# Fitting a nanobody to a bacterial transcriptional regulator

Our target is the C-terminal part of a bacterial transcriptional regulatory protein: MNYSVDYQPEPEISINDLIICPCYRSVYLSDQHVSLTTKEFDLLYFLARHPGWALTKEQIYEAVWGEDSFGSCHTVENTIYRLRKKIEKNASSPEFIHTLIGYGYKFVAA

Our starting binder, and first lead, is a 114-residue nanobody: QVQLVETGGGLVQPGGSLRLSCTASGFTGPLNVMTWYRQAPGKQRELVAVIFVALNYPNYTDSVRGRFTISRDNTKNMVYLQMNSLKPEDTAVYYCNVNIYTSWGQGTQVTVSS

A model of the two together, with the target as the first chain:
Amino acid sequence: MNYSVDYQPEPEISINDLIICPCYRSVYLSDQHVSLTTKEFDLLYFLARHPGWALTKEQIYEAVWGEDSFGSCHTVENTIYRLRKKIEKNASSPEFIHTLIGYGYKFVAA
Amino acid sequence: QVQLVETGGGLVQPGGSLRLSCTASGFTGPLNVMTWYRQAPGKQRELVAVIFVALNYPNYTDSVRGRFTISRDNTKNMVYLQMNSLKPEDTAVYYCNVNIYTSWGQGTQVTVSS
Repeated sequence: MNYSVDYQPEPEISINDLIICPCYRSVYLSDQHVSLTTKEFDLLYFLARHPGWALTKEQIYEAVWGEDSFGSCHTVENTIYRLRKKIEKNASSPEFIHTLIGYGYKFVAA
Repeated sequence: QVQLVETGGGLVQPGGSLRLSCTASGFTGPLNVMTWYRQAPGKQRELVAVIFVALNYPNYTDSVRGRFTISRDNTKNMVYLQMNSLKPEDTAVYYCNVNIYTSWGQGTQVTVSS
């Protein structure tokens, strides 16, 4: 029986109407389940754990796809595009995932 | 089974230094990114520092930049946080994490008080 400290899974990340449940690898937008591929979830969760941080496409690629899998910044761009279609109410004025032209992406600060 | 064990916390006076260590075991693949977070009582866990292994690029939250240094041991699955010029607002439980792993260790308590 533990009375002091336990291992604690990452709790839900909640930003406005977006809810990310890392324990179940599930995402909800306005209380409706959003179906993501494995890489879409990993990318979203990685960004959401770094709110407000400017991340280059290369940093995102390394975090989500790893150093052993050569890909391109196009892989990150394509995955962001598919994510925005699923979680942004207006993809041309994104609420959660912001583009930093010539650099990469940033998740909204809580 | 993955385990993250944080050590090196303690009680220090303002202006003091501590070095935190994190041992990551049970991973079956390469460690791509290593991160330190902290959580003060009643607050959400916040990002402190990150290092990208292949890019060999560290970065920090603004409040610790210039005072904290993240590093890793190239021969081990260990990450460190050297904390200098500590302030009372640095008081928190510090956690490490690797890659996008969804579980956490127990953390290590850092208390900075005059």

The site is largely helical. The target offers aromatic surface at Tyr45, Phe46, His50 and Trp53, a positive charge at Arg49, and an acidic stretch around Glu62. The nanobody's CDR1 and CDR2 loops meet that stretch, while CDR3 lies near target Tyr45. All structures and binding effects here are computed, and would need testing at the bench.

## The loops around target Glu62 and Arg49

We begin with two binder substitutions, asparagine 32 to glutamate and valine 53 to alanine. Both original residues touch target Glu62, the valine through a backbone hydrogen bond. The design ranks far worse, with no reliable binding pose. Repulsion between glutamates is plausible, but we cannot separate the two changes.

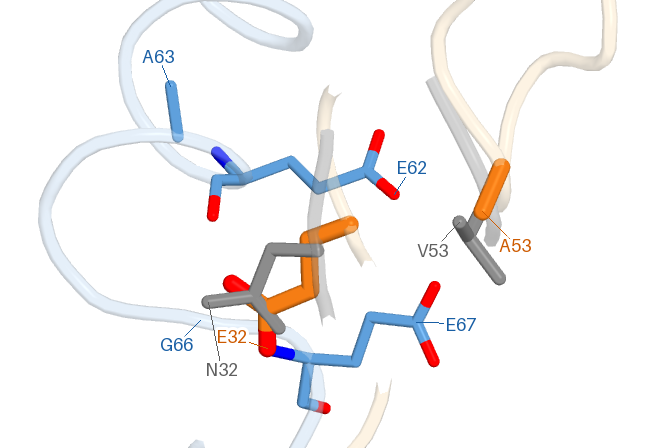
Asparagine 32 to glutamate and valine 53 to alanine near target Glu62, with old side chains gray, new ones orange and target residues blue. Here and below, any dashes link polar atoms that lie close in one sampled model; the text follows the consensus of the predictions, so the two can differ.

Next, asparagine 97 to tryptophan replaces a hydrogen-bond partner of target Arg49. This is predicted to be harmless but no improvement, so the current lead stays. The ring rests against target Glu10 and Arg49, while binder Tyr101 trades its bond to target Arg49 for bonds to Arg25 and Asp42. Gains and losses may cancel.

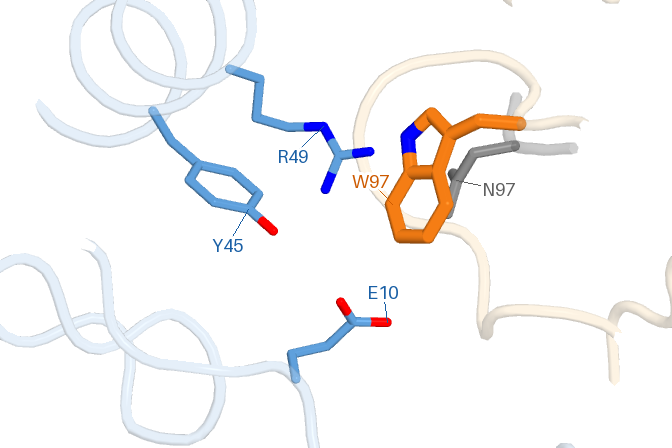
Asparagine 97 to tryptophan, with target Glu10, Tyr45 and Arg49.

Phenylalanine 52 to leucine alters a side chain nestled against target Phe46, Leu55 and Gln59. The calculation strongly disfavors it and cannot place the binder with confidence. Being hydrophobic is apparently not enough here.

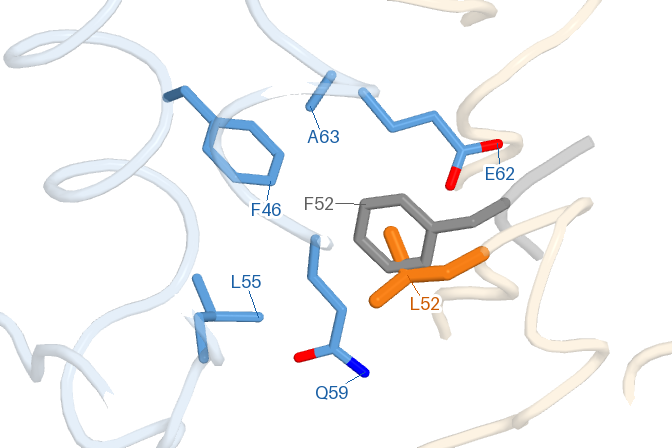
Phenylalanine 52 to leucine, with target Phe46, Leu55 and Gln59.

Asparagine 32 to glutamine lengthens the amide touching target Glu62 by one carbon. It is predicted to destabilize the complex greatly. No convincing pose emerges, and the contacts do not explain so large an effect.

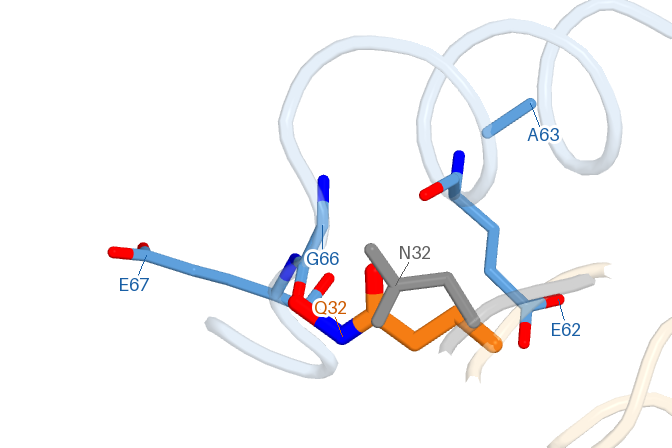
Asparagine 32 to glutamine, near target Glu62 and Gly66.

## CDR3 and the neighboring loops

Now we pair phenylalanine 52 to leucine with isoleucine 100 to leucine. Both old residues touch target Phe46, and the isoleucine also meets Asp42, Tyr45 and Val64. The pair ranks far worse and lacks a dependable pose. Since the first substitution does that alone, we learn little about the second.

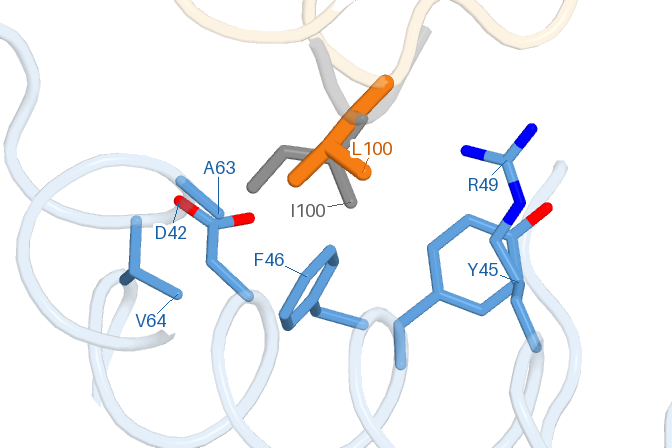
Isoleucine 100 to leucine, with target Asp42, Tyr45 and Phe46.

Threonine 28 to asparagine changes a CDR1 residue with no lasting target contact. The ranking hardly moves, and we keep the current lead. The asparagine makes no lasting contact either, which probably explains the indifference.

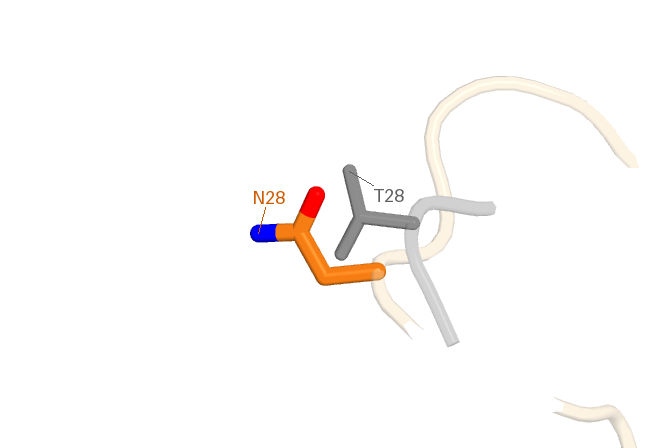
Threonine 28 to asparagine, with no target residue close enough to draw.

Consider tyrosine 101 to arginine with threonine 102 to asparagine. The tyrosine's backbone bonds to target Arg49, and the threonine lies against target Pro22 and Tyr45. Together they are predicted to be very harmful, leaving the binder's placement uncertain. This more polar pair may suit those rings poorly.

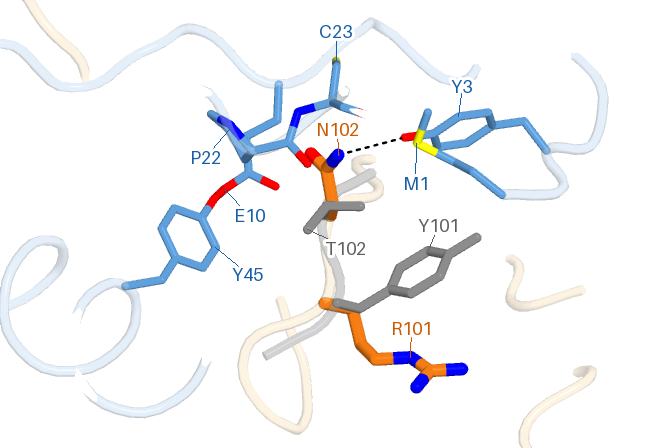
Tyrosine 101 to arginine and threonine 102 to asparagine, near target Pro22 and Tyr45.

The next design combines leucine 55 to tyrosine with isoleucine 100 to leucine. Binder Leu55 touches target Glu58 and Gln59 and bonds through its backbone to Glu62; the isoleucine sits against target Tyr45 and Phe46. This is heavily disfavored by the calculation, with no trustworthy pose. Tyrosine may be too bulky, though either change could be responsible.

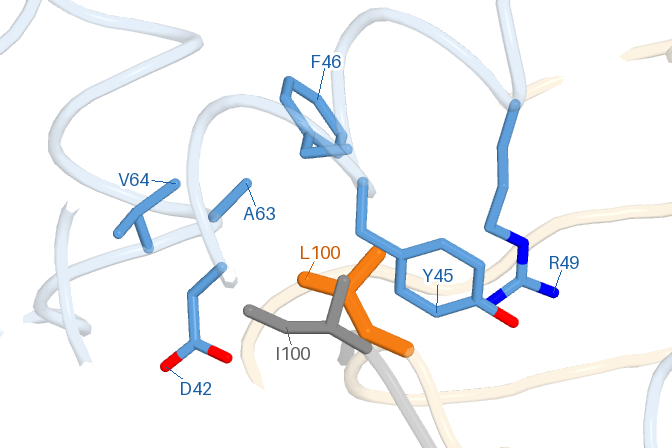
Isoleucine 100 to leucine, beside target Tyr45, Phe46 and Val64.

Now take alanine 54 to isoleucine with asparagine 97 to tryptophan. The alanine touches target Glu67 and makes a backbone bond to Glu62, while the asparagine bonds to target Arg49. This design ranks better and becomes the current lead. Isoleucine keeps the backbone bond and spreads across target Glu62, Glu67 and Asp68; tryptophan meets target Glu10 and Arg49. Because tryptophan alone is neutral, the gain probably needs the isoleucine's extra reach, by itself or in cooperation.

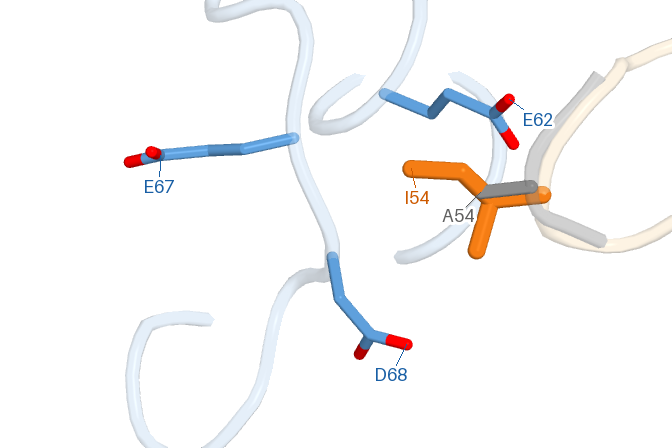
Alanine 54 to isoleucine, with target Glu62, Glu67 and Asp68.

## CDR2 along the acidic stretch

From this lead, phenylalanine 52 to glycine removes the side chain touching target Phe46, Gln59 and Glu62. The complex is predicted to be much less stable, and no clear pose remains. Lost packing and a floppier loop could both contribute.

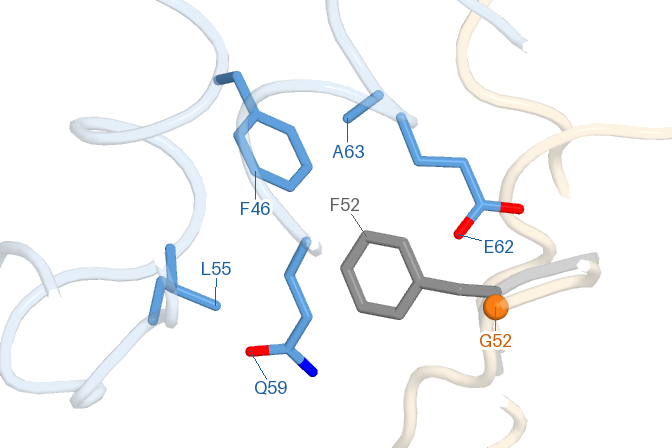
Phenylalanine 52 to glycine, with target Phe46, Gln59 and Glu62.

Leucine 55 to glutamate comes with tryptophan 97 to asparagine. The leucine contacts target Glu58, Gln59 and Glu62, and the tryptophan covers target Glu10 and Arg49. The result ranks far worse. The new glutamate sits near the like charge of target Glu62, and the asparagine only grazes target Arg49, so repulsion and lost packing are both suspects.

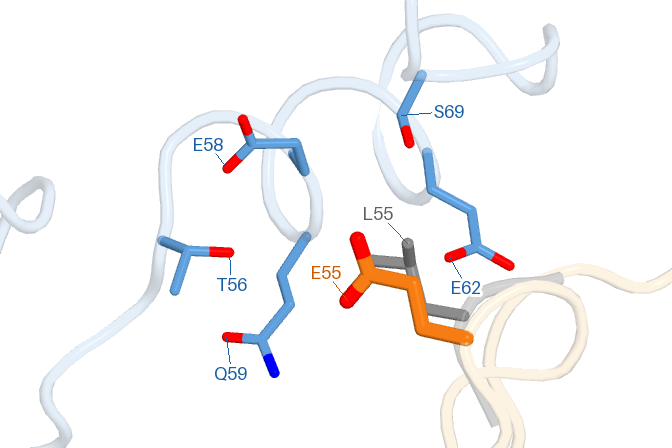
Leucine 55 to glutamate, near target Glu58, Gln59 and Glu62.

What about isoleucine 54 to arginine with tyrosine 101 to serine? The isoleucine lies along the acidic stretch; the tyrosine now bonds to target Arg25 and Asp42 and touches Phe41 and Tyr45. The pair is predicted to be harmless, without displacing the current lead. Arginine keeps the backbone bond to target Glu62, and serine's backbone bonds to target Tyr45. The tyrosine ring seems dispensable, at least in this combination.

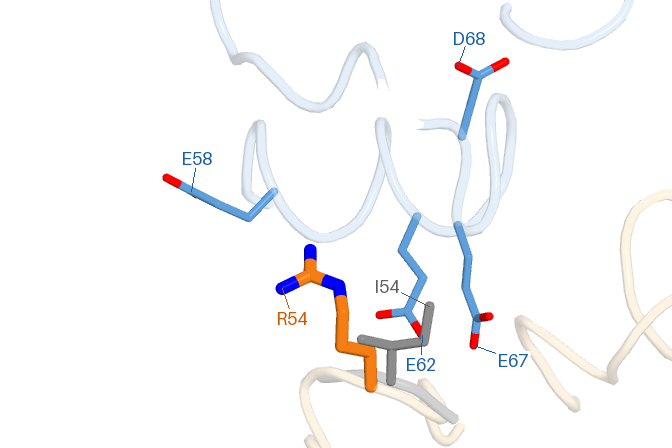
Isoleucine 54 to arginine, near target Glu62, Glu67 and Asp68.

Next come asparagine 32 to tyrosine and isoleucine 54 to methionine. The asparagine now touches target Gly66, and the isoleucine meets target Glu62, Glu67 and Asp68. The calculation has no real preference, so the lead stands. Tyrosine adds contact with target Glu62 and Ala63, and methionine reproduces the isoleucine's contacts, suggesting some freedom of shape.

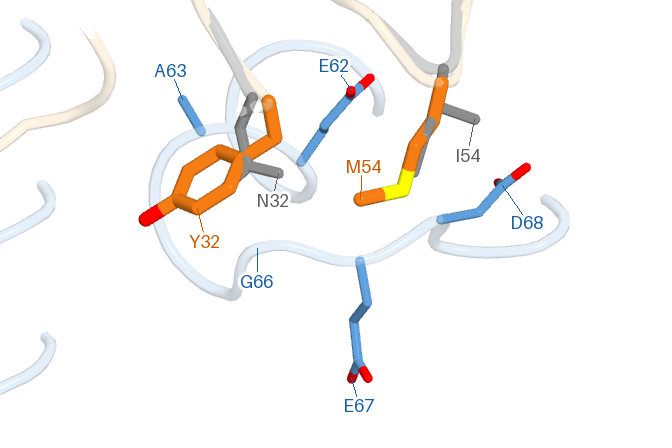
Asparagine 32 to tyrosine and isoleucine 54 to methionine, near target Glu62, Gly66 and Glu67.

We then try phenylalanine 52 to alanine with tyrosine 57 to serine. The phenylalanine rests on target Phe46, Gln59 and Glu62, whereas the tyrosine only brushes Gln59. This is predicted to be very harmful. Serine gains a hydrogen bond to target Gln59, but alanine scarcely reaches the target, and the new bond probably cannot repay the lost packing.

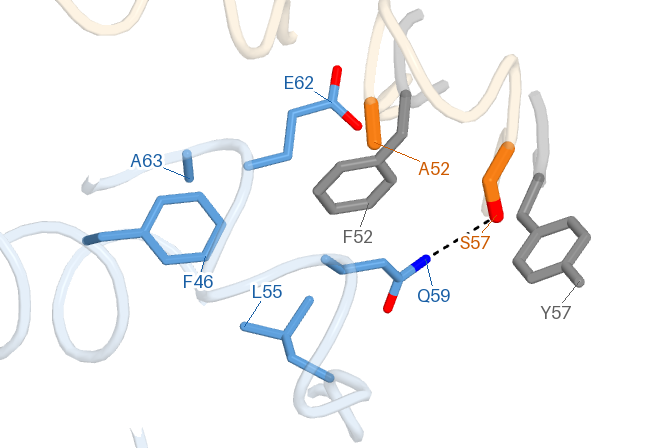
Phenylalanine 52 to alanine and tyrosine 57 to serine, with target Phe46 and Gln59.

## Around target Tyr45 and Phe46

Threonine 102 to proline changes a residue that has no persistent contact in the current lead. It is predicted to stabilize the complex, and we carry it forward. Proline settles against target Pro22, Cys23 and Tyr45, with a hydrogen bond between its backbone and that of target Glu10. Binder Trp97 shifts its contact from target Glu10 to Tyr45. Proline's ring restricts the backbone and may hold CDR3 in a suitable shape.

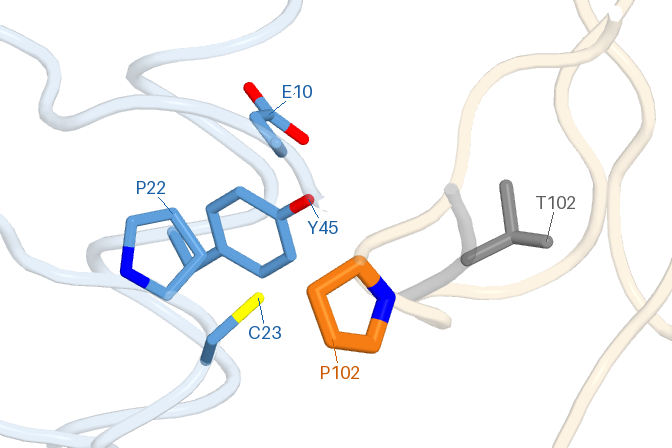
Threonine 102 to proline near target Glu10, Pro22, Cys23 and Tyr45, with the old binder laid onto the new pose.

Phenylalanine 52 to histidine and isoleucine 100 to histidine change two residues that share target Phe46. The design ranks far worse, and its pose is unresolved. Polar rings may be poor partners for that hydrophobic surface, but neither is tested alone.

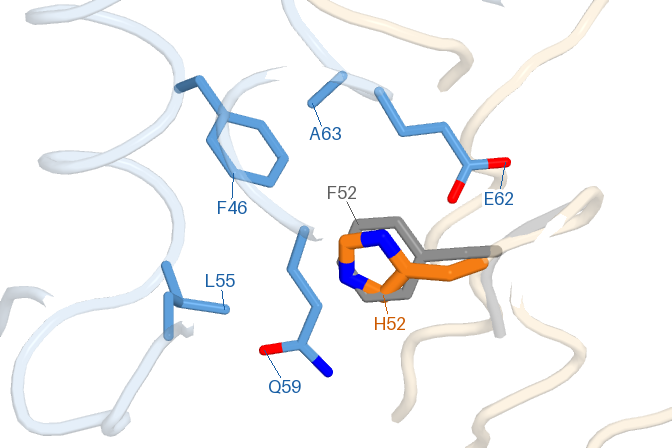
Phenylalanine 52 to histidine, with target Phe46, Gln59 and Glu62.

Now asparagine 32 to arginine joins isoleucine 100 to leucine. The asparagine touches target Gly66, and the isoleucine touches target Asp42, Tyr45 and Phe46. The pair is favored by the calculation and becomes the current lead. Leucine keeps those contacts, arginine adds a hydrogen bond to the backbone of target Ala63, and binder Trp97 gains one to target Tyr45. These bonds may explain the gain, though we cannot credit either substitution separately.

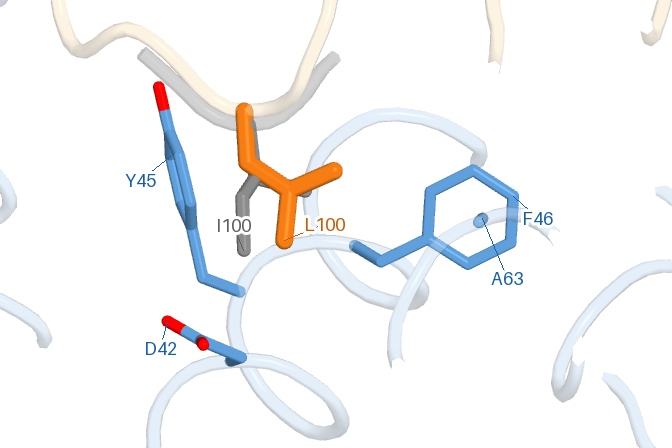
Isoleucine 100 to leucine, among target Asp42, Tyr45 and Phe46.

Tryptophan 97 to asparagine replaces a ring that now bonds to target Tyr45 and lies against Tyr45, Phe46, Arg49 and His50. It is predicted to destabilize the complex severely. Asparagine offers only a hydrogen bond to target Arg49, and several neighboring contacts disappear. The same two residues rank alike in the starting design, so tryptophan's value seems to depend on its surroundings.

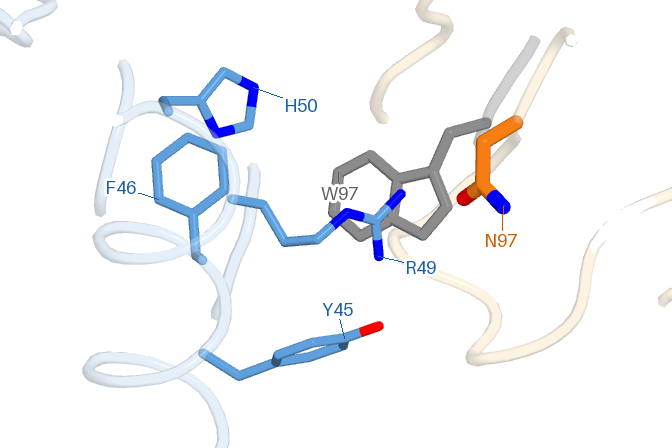
Tryptophan 97 to asparagine, with target Tyr45, Phe46, Arg49 and His50.

Take arginine 32 to leucine with phenylalanine 52 to threonine. The arginine bonds to target Ala63 and touches Gly66; the phenylalanine meets target Phe46 and Gln59. The design ranks about the same, and the lead is unchanged. Leucine still touches target Gly66, threonine meets target Gln59 and Glu62, and binder Asn59 gains a bond to target Gln59. Such adjustments may compensate, so an aromatic ring is not always required here.

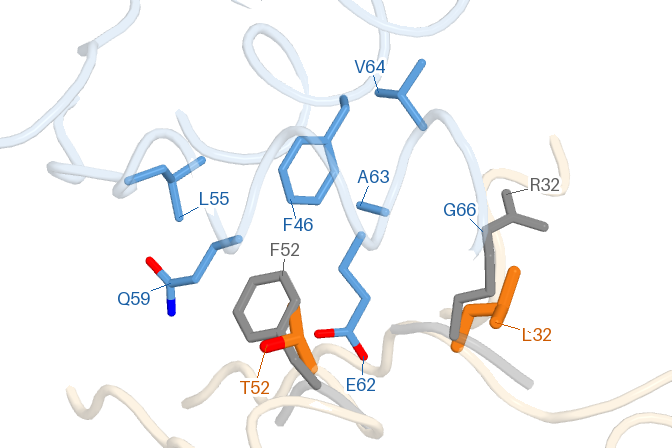
Arginine 32 to leucine and phenylalanine 52 to threonine, near target Phe46, Gln59 and Gly66.

## The whole interface

The best design ranks far better than the start and has a confidently predicted interface. It carries Arg32, Ile54, Trp97, Leu100 and Pro102: QVQLVETGGGLVQPGGSLRLSCTASGFTGPLRVMTWYRQAPGKQRELVAVIFVILNYPNYTDSVRGRFTISRDNTKNMVYLQMNSLKPEDTAVYYCWVNLYPSWGQGTQVTVSS

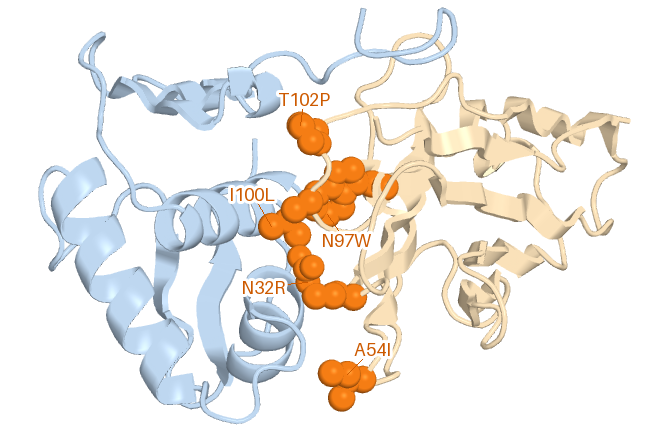
The final complex, with the target pale blue, the binder pale orange and side chains that differ from the start as orange spheres.

So what does this target want? Around its Tyr45, Phe46 and Arg49, the predictions favor broad, largely hydrophobic packing: tryptophan at binder position 97, a branched aliphatic residue at 100, and proline at 102 beside target Pro22. Binder Leu47 and Val50 cover target Trp53, though neither is varied.

At target Glu62, the favored designs keep backbone hydrogen bonds from binder positions 53 to 55, with something larger than alanine at 54 and leucine at 55. Phenylalanine is the safest choice at 52, although threonine is tolerated in one combination. Arginine at 32 reaches the target backbone, while tyrosine and leucine also pass in paired substitutions.

The calculations disfavor designs with glutamate at 32 or 55, glutamine at 32, or leucine, alanine, glycine or histidine at 52. Several of those verdicts come from pairs, and each belongs to the lead in which it is tested.